Biochemist: A lone histidine sits in a loop amid the helices of our site on the bacterial UPF0303 protein SAMN04515647_3469.

The target is: MAKLTDLNDTDLLAELSAHEEDLRFETFSVADAHEVGRRLVALAEKRSLSIAIDITCGDHCLFHMALKGTSPDNAQWILRKRRVVNRFHHSSLFMGATCRLAGQSLEQKYMLPDNQFAAHGGAFPIRLKDGAVIGTVTVSGLPQIEDHALVVEVLQDYLKAS

The starting minibinder is: SEEEREARRIRRELKEFLRRVREAGGGAPPGGVPWEMVELVAAAVERADPKSLRQASQLLSAHARYRAAR

Computed backbone of the complex, before any changes:
């Protein structure tokens, strides 16, 4: 839970890279999306967290739920975070750490328009064993490292059981 | 100073790493290092200041450590 928040950016980036290497799916079905989504909801309810959750593959939204205490702004953060994953095939936290280490914003480094990307934790790639990134799991509502950690926690448990 | 000597040592080591990346000729960087980390190392070598050099060295060491633990 607080483990990632204790890491400096070099250790954080290295750990994030390892998680992306480890957290891969053999396949990813609609049923997988629903179960990952359901687990995120259950965990948020257990911990009284106000989050919005989105699981989308390309143009196909497979799961989206806004929990009590969220607003339309959370959905905008979700869009901006997942654009990072879709563009760079790394988590939005990974790209944020990279930018902090480089001393540049994502927009400066990659010549991107303002307001369309958010290099902040909470969006994670749905990656297949062969490396293909086919979608995203995104959470918005907590401090950014906690948004990211929640997604990773659920994915670690889900993939361990399967 | 000791800081300056350490920085020169680190820079030589990072230049060697970047040389190996170039020799890989489009293949995966040595040790499975993500391209984004290679970019950070290259920037540190270019800036040559002790802080940037130590940061890049620490990054490569952290990467190796987390990869070995898997």

How are variants compared?

Structural biologist: Structures and outcomes alike are computed, with binding inferred from modelled interfaces rather than measured. Each variant is built on, and compared with, the running best. Swapped positions are the binder's, and their contact partners are the target's.

Biochemist: What about P to L at position 34, E to D at 39 and L to I at 40?

Structural biologist: Loop residue P34 rests on F94; in helix 2, E39 pairs with K109 and L40 meets L101 and A102. The variant is expected to reduce affinity sharply. No reliable pose emerges, perhaps because the loop loosens and the helix fits less well.

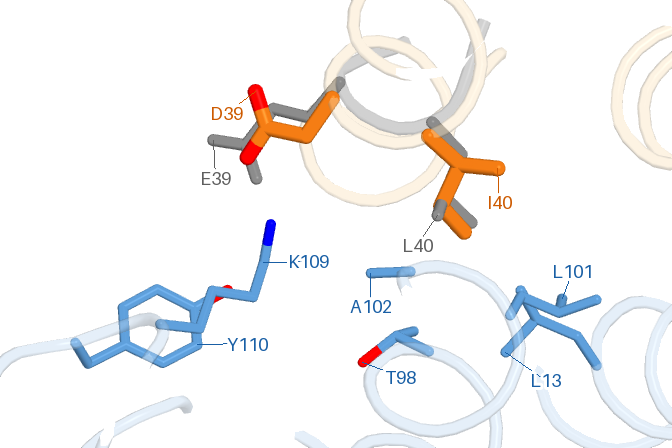
L to I at 40 and E to D at 39 (old side chains gray, new orange), with target L101, A102 and K109 in blue. The close-ups each come from a single predicted structure, whose polar contacts are dashed; only those that persist from model to model count as bonds in the text.

Biochemist: And Q to H at position 58, A to N at 62 and Y to K at 66?

Structural biologist: In helix 3, Q58 grazes T10, A62 grazes T10, D11 and A14, and Y66 covers D11, A14 and E15. Greatly reduced affinity is expected. The binder's placement becomes uncertain, and no single swap can be blamed.

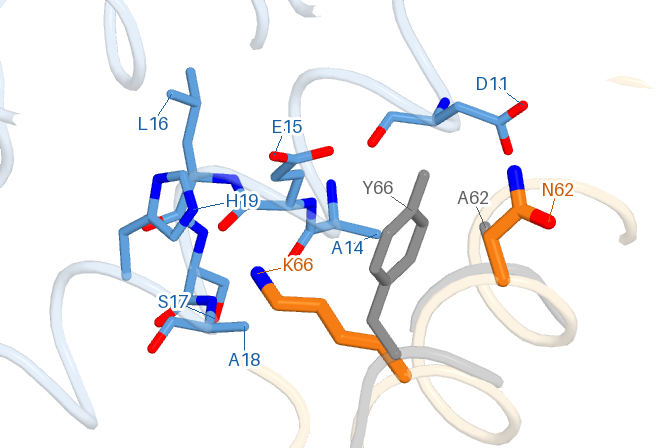
Y to K at 66 and A to N at 62, overlaid on the earlier pose beside target D11, A14 and E15.

Biochemist: What of M to Y at position 37, E to W at 39 and R to K at 65?

Structural biologist: M37 contacts L13, while E39 and R65 form salt bridges with K109 and D11, respectively. These swaps are expected to reduce affinity severely. No convincing complex forms, possibly because the aromatic rings crowd the interface.

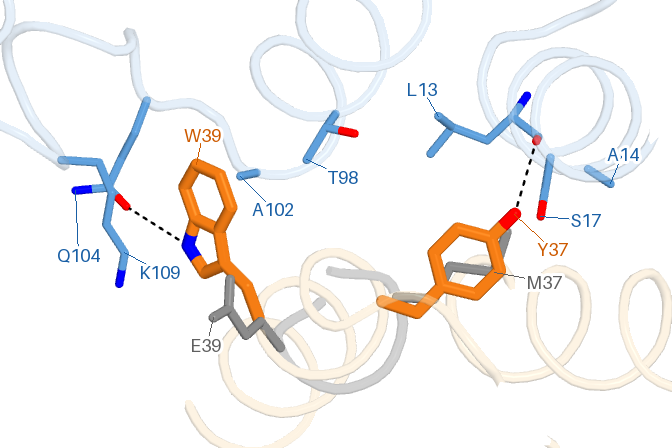
E to W at 39 and M to Y at 37, near target L13 and K109.

Biochemist: How about E to I at position 36 and Y to V at 66?

Structural biologist: E36, in helix 2, hydrogen-bonds to the loop histidine, H90, and leans on F94; Y66 covers D11, A14 and E15. This pair is expected to enhance affinity greatly, giving a new running best. I36 lies against F94, M95 and T98, and V66 keeps A14 and E15, although binder R70 stops packing against target E21. Either compact side chain may fit more snugly.

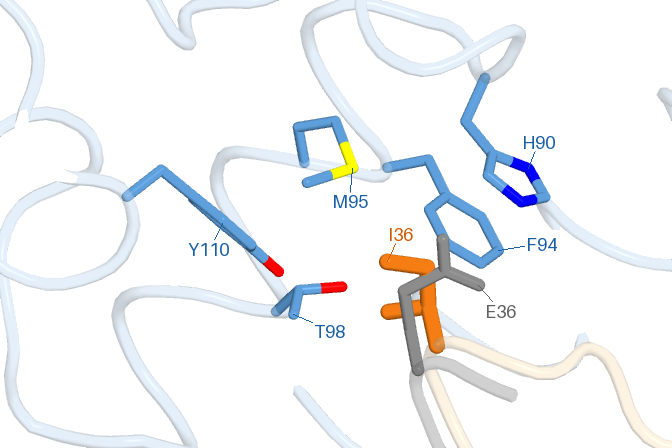
E to I at 36, with target H90, F94, M95 and T98.

Biochemist: And I to V at position 36 with A to T at 62?

Structural biologist: I36 touches F94, M95 and T98; A62 skims T10, D11 and A14. A large reduction in affinity is expected. V36 keeps those partners, while T62 hydrogen-bonds to D11 and binder R65 loses its bridge there. Threonine may compete for that carboxylate.

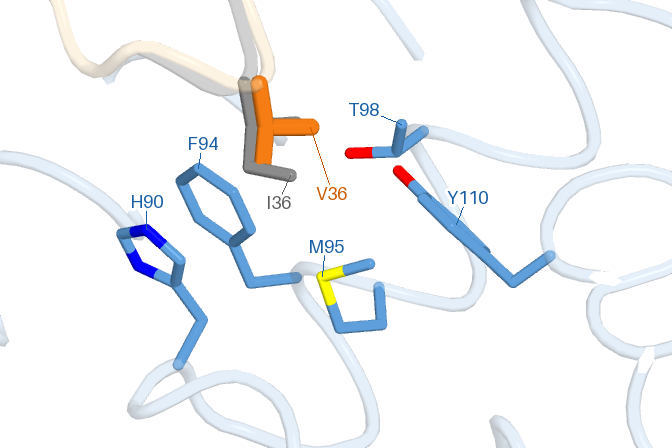
I to V at 36, with target F94, M95 and T98.

Biochemist: What follows from L to D at position 40 and R to E at 65?

Structural biologist: L40 sits against T98, L101 and A102, and R65 pairs with D11. The swaps are expected to reduce affinity steeply. The pose is unreliable, plausibly because one new acid faces a nonpolar patch and the other repels D11.

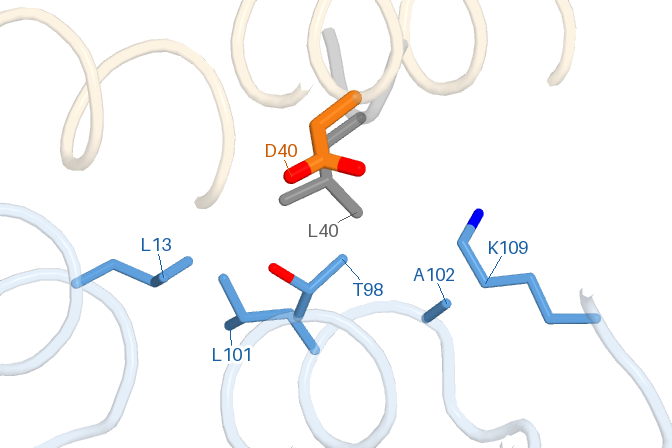
L to D at 40, with target T98, L101 and A102.

Biochemist: What about Q to N at position 55, Q to Y at 58 and R to K at 67?

Structural biologist: Along helix 3, Q55 rests on L101, Q58 brushes T10 and R67 brushes E21. Expected affinity is much reduced. Y58 gains packing and a hydrogen bond to D11, but N55 only grazes T10. Asparagine may be too short to reach L101.

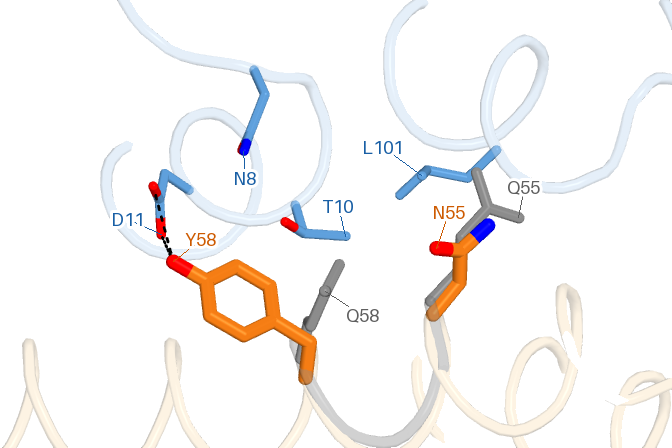
Q to Y at 58 and Q to N at 55, near target T10, D11 and L101.

Biochemist: And I to Y at position 36 with H to L at 63?

Structural biologist: I36 meets F94, M95 and T98; H63, in helix 3, lightly touches A14 and S17. This variant is expected to reduce affinity. Y36 spreads across F88, H90, F94, M95 and Y110 but leaves T98, while L63 stays peripheral. Binder P34 and M37 also gain partners, so the contacts don't readily explain the result.

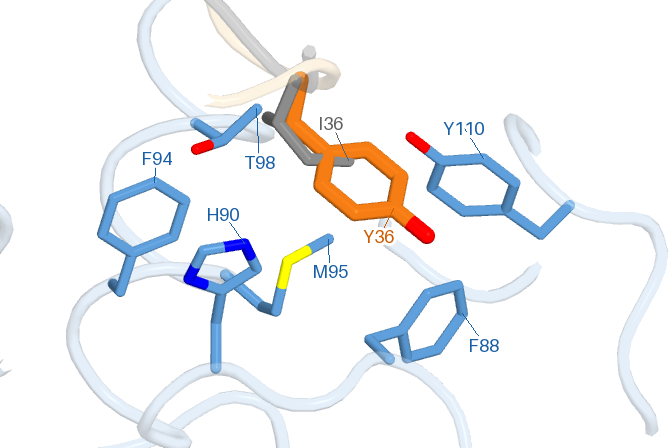
I to Y at 36, with target F88, H90, F94 and Y110.

Biochemist: What of W to R at position 35 and R to Q at 54?

Structural biologist: Neither W35 in helix 2 nor R54 in helix 3 consistently touches the target. The variant is expected to enhance affinity and becomes the running best. Their replacements make no lasting contact either, leaving the gain unexplained.

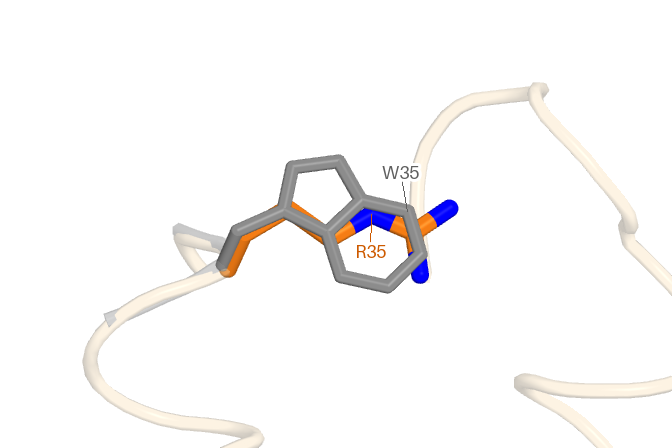
W to R at 35, with no target residue near enough to draw.

Biochemist: How about P to S at position 29, I to E at 36 and H to R at 63?

Structural biologist: Loop residue P29 has no regular partner, I36 meets F94, M95 and T98, and H63 skims A14 and S17. Enhanced affinity is expected, making this the running best. E36 regains the H90 hydrogen bond while keeping isoleucine's partners, which may outweigh the packing lost by binder L40 on T98 and binder R70 on D22. S29 stays unengaged, and R63 grazes A14 and E21.

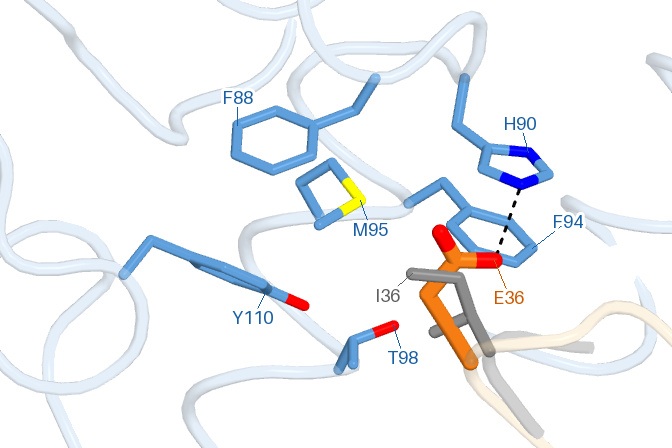
I to E at 36, with target H90, F94, M95 and T98.

Biochemist: And Q to R at position 58 with V to E at 66?

Structural biologist: Q58 brushes T10, and V66 sits on A14 and E15. Together the swaps are expected to reduce affinity drastically. No dependable arrangement appears; E66 may be repelled by the target's acidic helix.

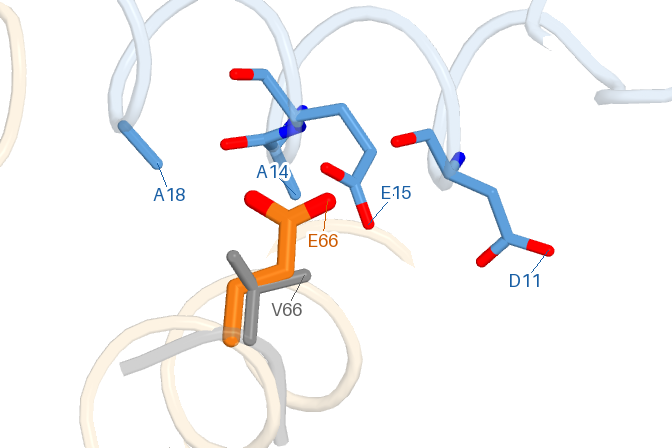
V to E at 66, overlaid on the earlier pose beside target A14 and E15.

Biochemist: What about E to Q at position 36 and R to I at 67?

Structural biologist: E36 bonds to H90, and R67 now forms a salt bridge with E21. The expectation is reduced affinity. Q36 preserves glutamate's contacts, but I67 disengages, and binder R70 loses A18 and its own E21 bridge. Lost charge pairing is the likelier cause.

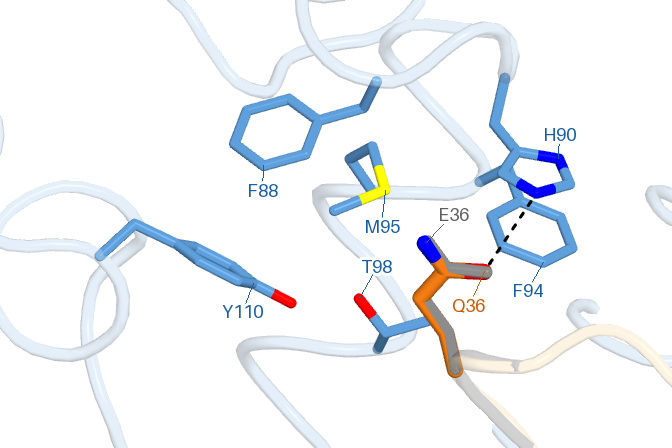
E to Q at 36, with target H90 and F94.

Biochemist: What of E to D at position 36, R to W at 63 and R to A at 65?

Structural biologist: E36 spans H90, F94, M95 and T98, R63 skims A14 and E21, and R65 pairs with D11. This is expected to reduce affinity substantially. W63 settles onto A14, S17, A18 and E21, but the shorter D36 keeps only H90 and F94, A65 cannot bridge, and binder P34 leaves F94. Those losses probably dominate.

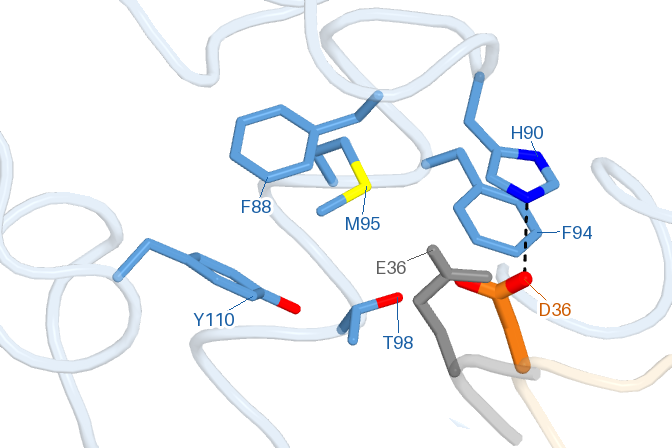
E to D at 36, with target H90, F94, M95 and T98.

Biochemist: And A to E at position 62, R to L at 63 and R to I at 67?

Structural biologist: A62 now lies against D11, R63 grazes A14 and E21, and R67 pairs with E21. Strongly reduced affinity is expected. The binder finds no clear placement, perhaps because adding an acid and removing arginines suits this negative surface poorly.

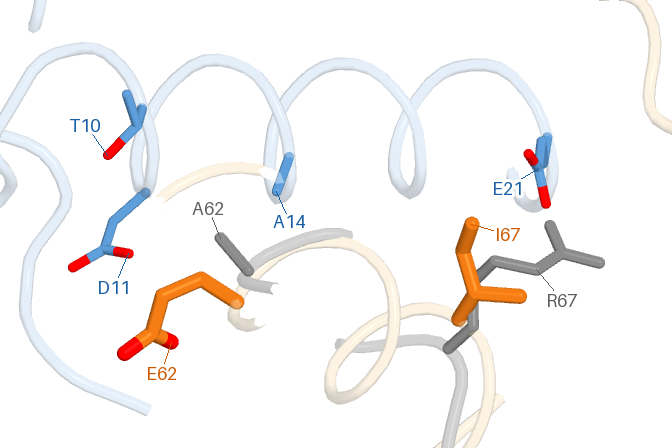
A to E at 62 and R to I at 67, overlaid on the earlier pose beside target D11 and E21.

Biochemist: How about P to I at position 34, L to S at 59 and R to W at 63?

Structural biologist: P34 meets F94, L59 in helix 3 covers T10 and L13, and R63 brushes A14 and E21. The combination is expected to reduce affinity heavily. Its pose is uncertain; small, polar serine may remove a hydrophobic anchor.

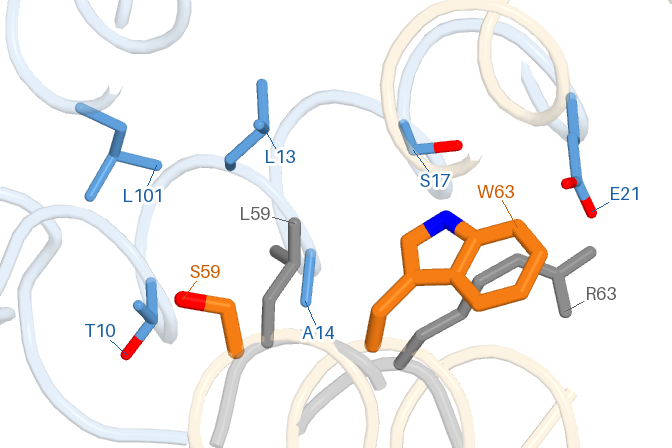
L to S at 59 and R to W at 63, overlaid on the earlier pose beside target T10, L13 and A14.

Biochemist: And M to L at position 37 with R to V at 63?

Structural biologist: M37 contacts L13, and R63 skims A14 and E21. These swaps are expected to reduce affinity. L37 adds F94 and V63 rests on A14, while target T98 trades binder E36 for L40, and binder A62 loses its packing against D11. The binder may sit differently, though the contacts give no clear cause.

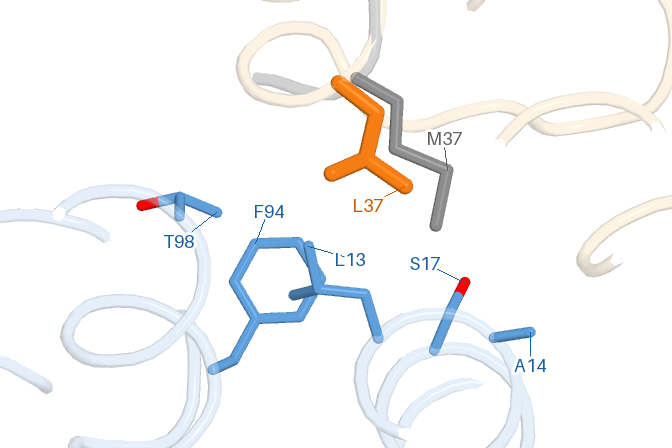
M to L at 37, with target L13 and F94.

Biochemist: Which design comes out best overall?

Structural biologist: The one carrying S29, R35, Q54, R63 and V66, with E36 restored. Its modelled interface is confident, and its swaps are expected to enhance affinity greatly over the start.

Its sequence is: SEEEREARRIRRELKEFLRRVREAGGGASPGGVPREMVELVAAAVERADPKSLQQASQLLSARARVRAAR

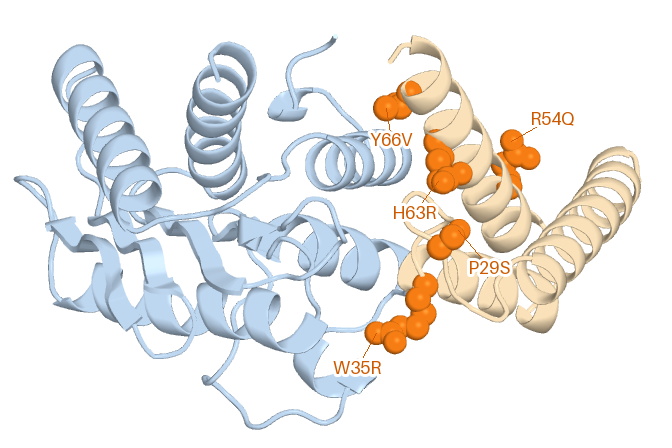
The final complex, with the target pale blue, the binder pale orange and side chains differing from the start as orange spheres.

Biochemist: So what does this target want?

Structural biologist: The predictions favor glutamate at binder position 36, able to hydrogen-bond to target H90 while lying along F94, M95 and T98. They favor nonpolar binder residues P34, M37, L40 and L59 against target F94, L13 and L101, with binder Q55 reaching the L101 backbone. Facing the acidic helix, they prefer compact binder A62 and V66, plus arginines at 65, 67 and 70 to pair with target D11, E21 and D22.

Because the swaps come in groups, these individual preferences are inferences. The predictions argue against acids at binder positions 40, 62, 65 and 66, shorter side chains at 36, 55 and 59, and giving up salt bridges for extra packing.